The target is the UPF0102 protein DLM_3678 from Pseudomonadota.

Target sequence: MNRQGQQAEARALSFLLQQGLQLVERNWLCRGGEIDLIMRDGRYLVFVEVRHRASQRFGGAVYSIDAAKQRKLMHAATVYLSEKRVDAPCRFDAVLSEGEQPLQWLKNIFA

Starting nanobody, numbered sequentially along its chain: EVQLVESGGGLVQAGGSLRLSCVASGIGASLDIMAWYRQPPGNERDWVATIHDTVTLYADSVKGRFTVSRDNAKNTLYLQMNSLEPEDTATYYCWDFDREIWGQGTLVTVSS

The two are predicted to dock like this:
Amino acid sequence: MNRQGQQAEARALSFLLQQGLQLVERNWLCRGGEIDLIMRDGRYLVFVEVRHRASQRFGGAVYSIDAAKQRKLMHAATVYLSEKRVDAPCRFDAVLSEGEQPLQWLKNIFA
Amino acid sequence: EVQLVESGGGLVQAGGSLRLSCVASGIGASLDIMAWYRQPPGNERDWVATIHDTVTLYADSVKGRFTVSRDNAKNTLYLQMNSLEPEDTATYYCWDFDREIWGQGTLVTVSS
Repeated sequence: MNRQGQQAEARALSFLLQQGLQLVERNWLCRGGEIDLIMRDGRYLVFVEVRHRASQRFGGAVYSIDAAKQRKLMHAATVYLSEKRVDAPCRFDAVLSEGEQPLQWLKNIFA
Repeated sequence: EVQLVESGGGLVQAGGSLRLSCVASGIGASLDIMAWYRQPPGNERDWVATIHDTVTLYADSVKGRFTVSRDNAKNTLYLQMNSLEPEDTATYYCWDFDREIWGQGTLVTVSS
């Protein structure tokens, strides 16, 4: 992960902590994917994808995570739940940053 | 090579039930981390359910109505769909996370 990605992840983590979530783990890797942040929000275990773009290219378009990335996130999360034997409801969130704009927090991206 | 083949789709009235099957075949075929996805007409594929070991996950829209399960002896993944609604109309695909392959899909049409 490059320097800009590390900064985006740090911003995302700080933001989520301020919202009352608790850090469980970061940069978790398995054979089929990775999870940027694993957080707890009350009873929920929250798998967080952090995305960063250095410049604005959207023209006001709504952010979306491409399908292949979504499948890799689901893969990694499922392995995590099995290996850690977690018995809790879970949720998938994204935190988006673009340049110096305020972060966007998208909850429950697989609803 | 391993292939996934879905079956069990069809036309059903709202409130009805269907059971979908996905058979993995070929040399070395086995089920590990598997999922069901669905593609409504004119839309992208949406996640439905995932199964691995004792872990099952469901999209909010199907939770309580759909049950994913498997029979490892038959290399078969199942999706039991109850209380079907018109918005469940889609082509249903099975997905193998490790092999990164799709089945051909099976069409489910729910009439009101």

All structures and binding effects here are computed rather than measured, and they may be mistaken.

What happens when the nanobody's Leu57 changes to Asn and Glu100 to Thr? In the parent (the best design so far), Leu57 in CDR2 rests against target Leu81, and Glu100 in CDR3 forms a salt bridge with target Lys72.

Prediction: The variant ranks far lower, with no reliable binding pose. Losing a hydrophobic contact, a charge pair or both could explain this.

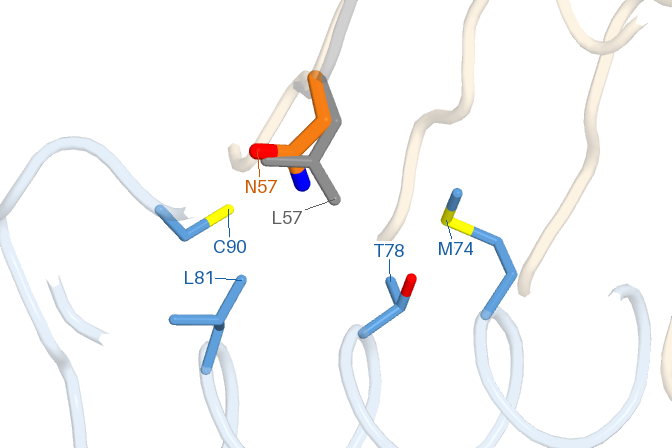
Leu57 to Asn on the parent's pose, with the old side chain gray, the new one orange, and target Met74, Thr78 and Leu81 blue. The close-ups each come from a single predicted structure, whose polar contacts are dashed; the text follows the consensus of the predictions, so the two can differ.

How do Asp53 to Ile and Trp95 to Asp fare? Asp53 in CDR2 grazes target Ser82, while Trp95 in CDR3 lies against target Arg71.

Prediction: They come out far behind, and the complex is uncertain. Aspartate could pair with arginine, but probably cannot replace tryptophan's broad surface.

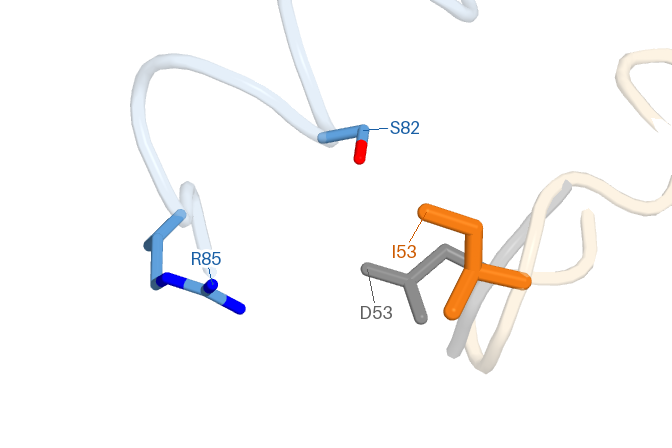
Asp53 to Ile on the parent's pose, near target Ser82 and Arg85.

What about Ile33 to Tyr with Trp95 to Arg? Ile33 in CDR1 contacts target His75, and Trp95 meets target Arg71.

Prediction: Binding is predicted to weaken greatly, with no dependable pose. Arg95 may repel target Arg71, and tyrosine may be too bulky.

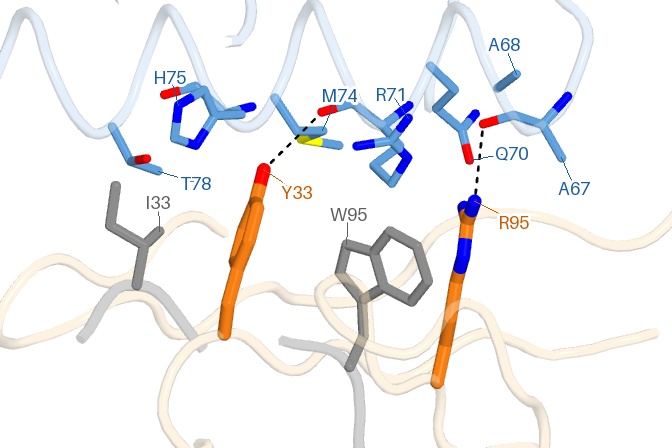
Ile33 to Tyr and Trp95 to Arg, near target Arg71, Met74 and His75.

Where does Ile33 to Met with His52 to Leu rank? Ile33 touches target His75, and His52 in CDR2 touches target Thr78.

Prediction: It ranks lower. Met33 reaches target His75 and Thr78, and Leu52 reaches target Thr78, Val79 and Ser82, but the nanobody's Asp98 loses its hydrogen bond to target His75. That loss may outweigh the added hydrophobic contact.

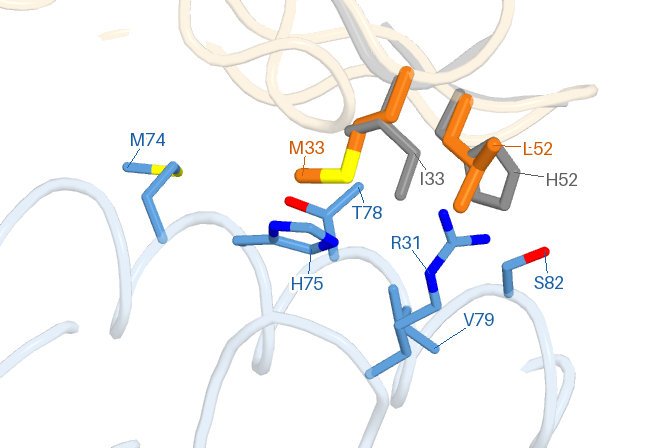
Ile33 to Met and His52 to Leu, near target His75, Thr78, Val79 and Ser82.

What follows from Val55 to Ile and Leu57 to Tyr? Both CDR2 residues contact target Leu81, and Val55 also meets target Ser82.

Prediction: The variant is far inferior by the score and has no clear placement. This patch may lack room for larger side chains.

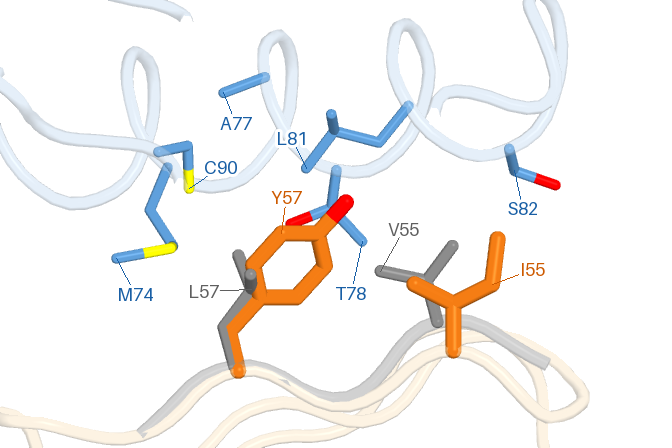
Val55 to Ile and Leu57 to Tyr on the parent's pose, near target Leu81 and Ser82.

How do Asp32 to Ser and Asp53 to Glu compare with the parent? Asp32 in CDR1 has no lasting target contact, and Asp53 only brushes target Ser82.

Prediction: The variant comes out ahead and becomes the parent. Glu53 hydrogen-bonds to target Ser82, Ser32 makes no steady contact, and the nanobody's Ile33 shifts from target His75 to Thr78. Glutamate's longer reach may help, though neither substitution is tested alone.

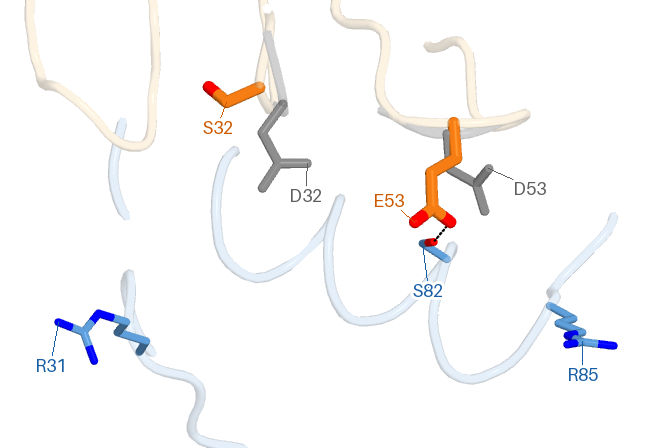
Asp32 to Ser and Asp53 to Glu, with target Arg31, Ser82 and Arg85.

What do Leu57 to Phe and Asp98 to Thr do? Leu57 adjoins target Leu81, and Asp98 in CDR3 hydrogen-bonds to target His75.

Prediction: They underperform badly in silico, leaving the pose unresolved. The ring may crowd the interface, and threonine may fail to keep the hydrogen bond.

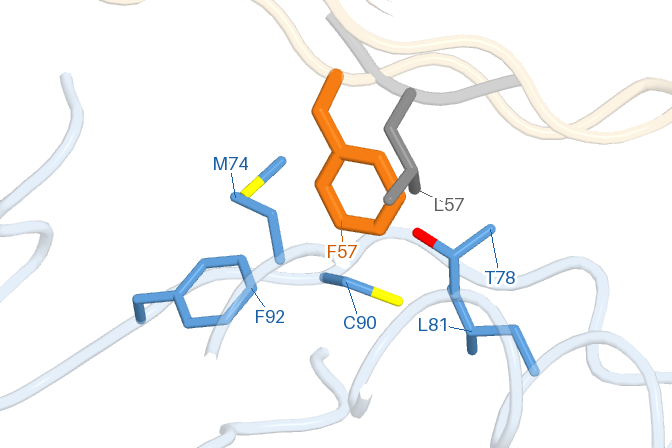
Leu57 to Phe, near target Met74, Thr78 and Leu81.

And Thr50 to His with His52 to Phe? Both CDR2 residues sit against target Thr78.

Prediction: This pair ranks much lower, without a trustworthy pose. Two rings may not fit so close to the target's helix.

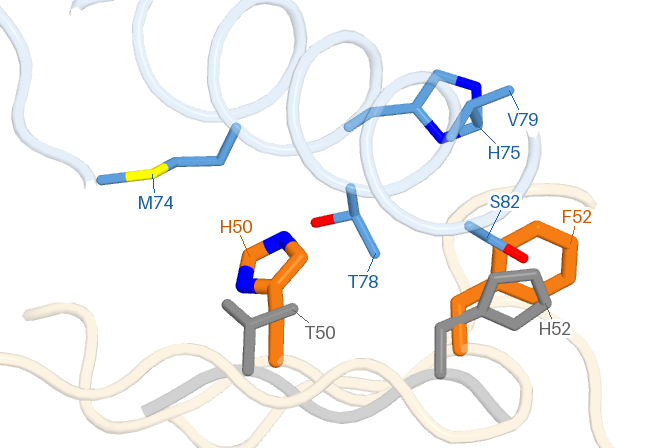
Thr50 to His and His52 to Phe, around target Thr78.

What is the effect of Ile33 to Leu and Glu53 to Phe? Ile33 contacts target Thr78, and Glu53 hydrogen-bonds to target Ser82.

Prediction: Much weaker binding is predicted, in no definite orientation. Phenylalanine cannot make that hydrogen bond, and leucine's different branching may fit less well.

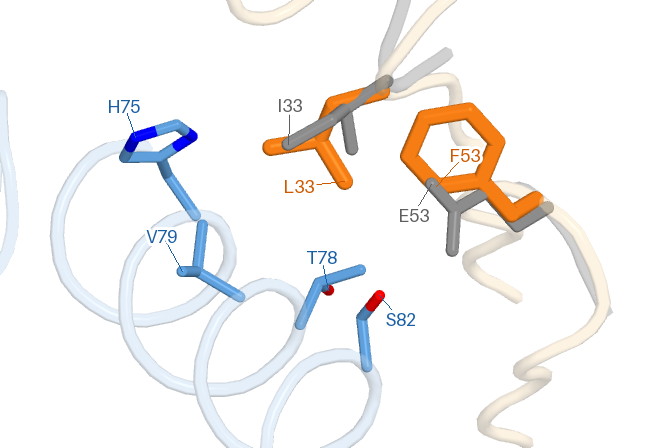
Ile33 to Leu and Glu53 to Phe, near target Thr78 and Ser82.

How does His52 to Glu with Asp98 to Asn perform? His52 leans on target Thr78, and Asp98 hydrogen-bonds to target His75.

Prediction: It falls far behind, with no convincing complex. Glu52 may bury a charge, while Asn98 gives one up near the target's basic residues.

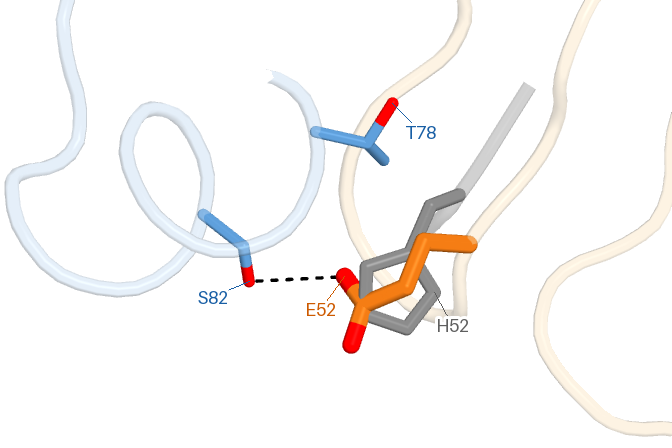
His52 to Glu, near target Thr78 and Ser82.

What if Thr54 changes to Asp and Phe97 to Trp? Thr54 in CDR2 has no steady target contact, while Phe97 in CDR3 nestles among target Arg71, Met74 and His75.

Prediction: The variant ranks far below the parent, and its placement is uncertain. Tryptophan may overfill the site, although Asp54 could contribute.

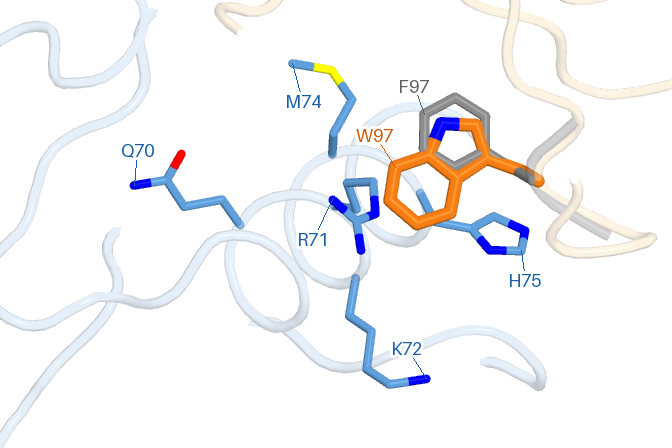
Phe97 to Trp on the parent's pose, among target Arg71, Met74 and His75.

How do Val55 to Glu and Phe97 to Gln rank? Val55 touches target Leu81 and Ser82, and Phe97 touches target Arg71, Met74 and His75.

Prediction: They are markedly inferior by the score, and no reliable pose emerges. Polar side chains probably replace these two hydrophobic contacts poorly.

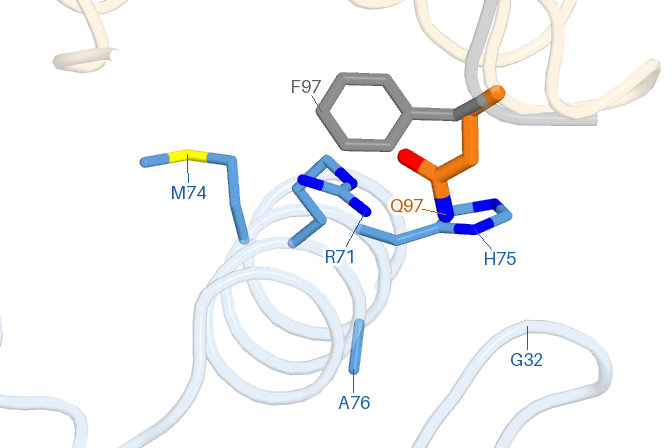
Phe97 to Gln on the parent's pose, near target Arg71, Met74 and His75.

What comes of His52 to Ala and Ala59 to Val? His52 rests on target Thr78, and Ala59 in CDR2 skims target Phe110 and Ala111.

Prediction: The variant outperforms the parent in silico, and both substitutions carry forward. Ala52 just grazes target Thr78 and Ser82, Val59 keeps the same faint contacts, and Glu53 loses its hydrogen bond to target Ser82. These contacts do not explain the gain, though a smaller residue at 52 might ease crowding.

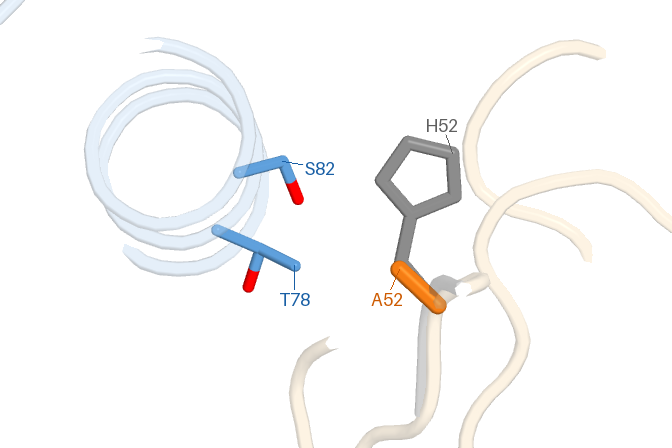
His52 to Ala, near target Thr78 and Ser82.

Where do Ile33 to Gln and Val55 to Leu leave the design? Ile33 meets target Thr78, and Val55 meets target Leu81 and Ser82.

Prediction: It lands far behind, with no settled pose. Both sites may prefer compact hydrophobic residues that branch near the backbone.

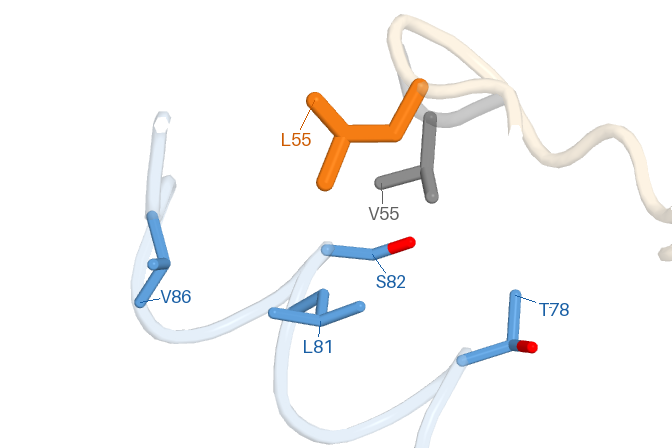
Val55 to Leu on the parent's pose, near target Leu81 and Ser82.

What about Phe97 to Ala with Asp98 to Trp? Phe97 contacts target Arg71, Met74 and His75. Asp98 hydrogen-bonds to target His75 and, in this parent, forms a salt bridge with target Arg31.

Prediction: Binding is expected to weaken sharply, and the pose is undetermined. Alanine likely leaves a cavity, and tryptophan cannot form the salt bridge.

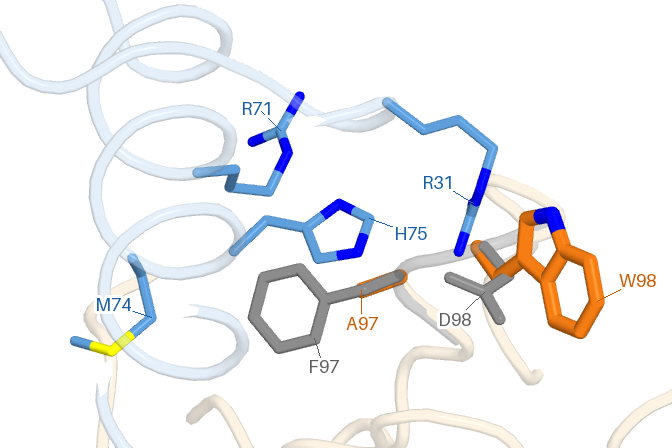
Phe97 to Ala and Asp98 to Trp on the parent's pose, near target Arg31, Arg71, Met74 and His75.

How do Ile33 to Thr and Asp98 to Tyr fare? Ile33 touches target Thr78, while Asp98 engages target Arg31 and His75.

Prediction: They rank much lower. Both new residues touch and hydrogen-bond to target His75, and Tyr98 also lies against target Arg31 and hydrogen-bonds to its backbone. The nanobody's Thr50, Ala52 and Leu57 gain contacts, but Trp47 leaves target Phe110, Phe97 leaves target Met74, and the salt bridges to target Arg31 and Lys72 disappear. The new contacts apparently cannot make up for these losses.

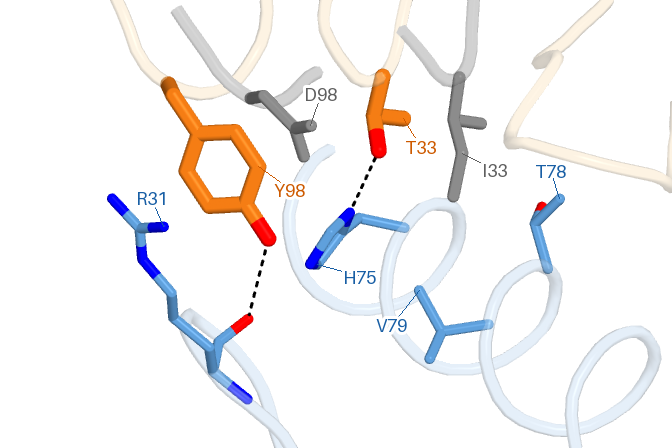
Ile33 to Thr and Asp98 to Tyr, near target Arg31, His75 and Thr78.

What happens with Ile33 to Ser and Thr54 to Val? Ile33 contacts target Thr78, and Thr54 now brushes target Ser82.

Prediction: The variant underperforms heavily in silico and lacks a credible pose. Serine may offer too little hydrophobic surface, though Val54 could also matter.

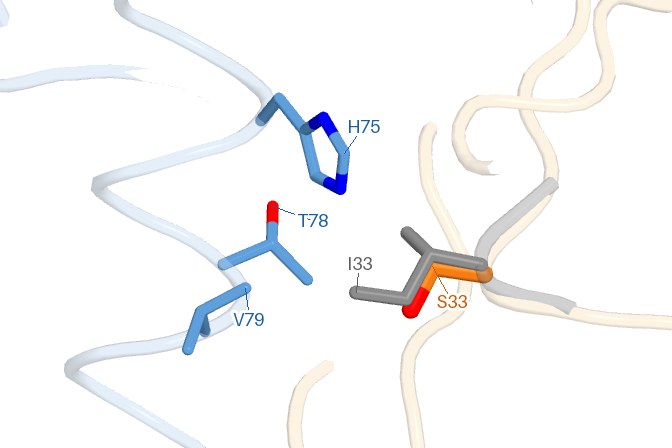
Ile33 to Ser on the parent's pose, near target His75, Thr78 and Val79.

How does Thr50 to Trp with Trp95 to Asp compare? Thr50 adjoins target Thr78, and Trp95 flanks target Arg71.

Prediction: It is greatly inferior by the score, with no clear binding mode. Trp50 probably crowds the target's helix, while Asp95 again removes an aromatic contact.

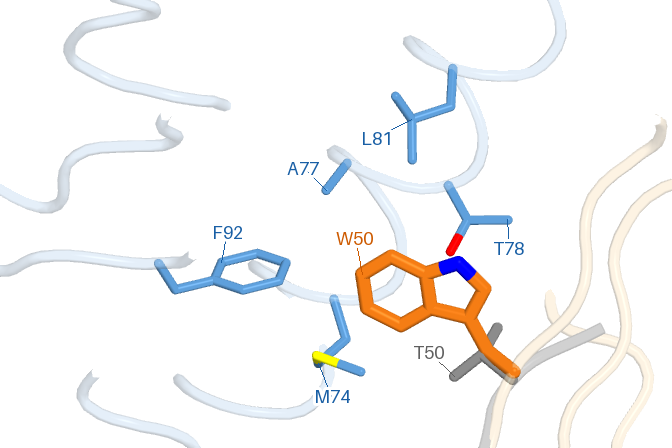
Thr50 to Trp, near target Met74, Thr78 and Leu81.

What do Ala52 to Ile and Phe97 to Ile do? Ala52 lightly touches target Thr78 and Ser82, and Phe97 sits among target Arg71, Met74 and His75.

Prediction: They come out far behind, without a dependable pose. Isoleucine may be too bulky at 52 and a poor substitute for a flat ring at 97.

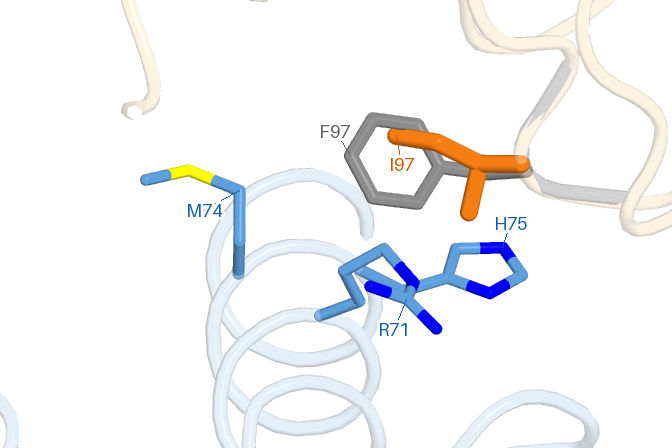
Phe97 to Ile on the parent's pose, near target Arg71, Met74 and His75.

The best design carries Asp32 to Ser, His52 to Ala, Asp53 to Glu and Ala59 to Val. It ranks far higher than the starting nanobody, and its interface is confidently predicted.

Its sequence: EVQLVESGGGLVQAGGSLRLSCVASGIGASLSIMAWYRQPPGNERDWVATIAETVTLYVDSVKGRFTVSRDNAKNTLYLQMNSLEPEDTATYYCWDFDREIWGQGTLVTVSS

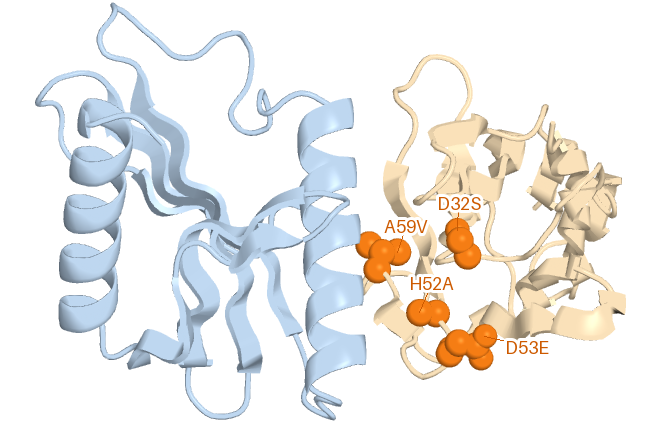
The final complex, with the target pale blue, the nanobody pale orange and the substituted side chains as orange spheres.

The predictions favor a binder that covers the target's helical face from Arg71 to Ser82. Aromatic side chains carry one end: the nanobody's Tyr37, Trp95, Phe97 and Trp102 surround target Arg71, Phe97 also meets target Met74 and His75, and Trp47 contacts target Met74 and Phe110. Compact side chains suit the other end, with Ile33 and Thr50 against target Thr78, Val55 and Leu57 against target Leu81, and a small Ala52 nearby. Acidic residues supply the polar contacts: Asp98 to target Arg31 and His75, Glu100 to target Lys72, and Asp60 to target Asn108.

The predictions disfavor rings at nanobody positions 50 and 57, added bulk at 55, loss of the charge at 98, and every replacement tried for Ile33, Trp95 or Phe97. Additional contacts do not by themselves raise a design's rank. Because all substitutions come in pairs, the preference at any single position remains an inference.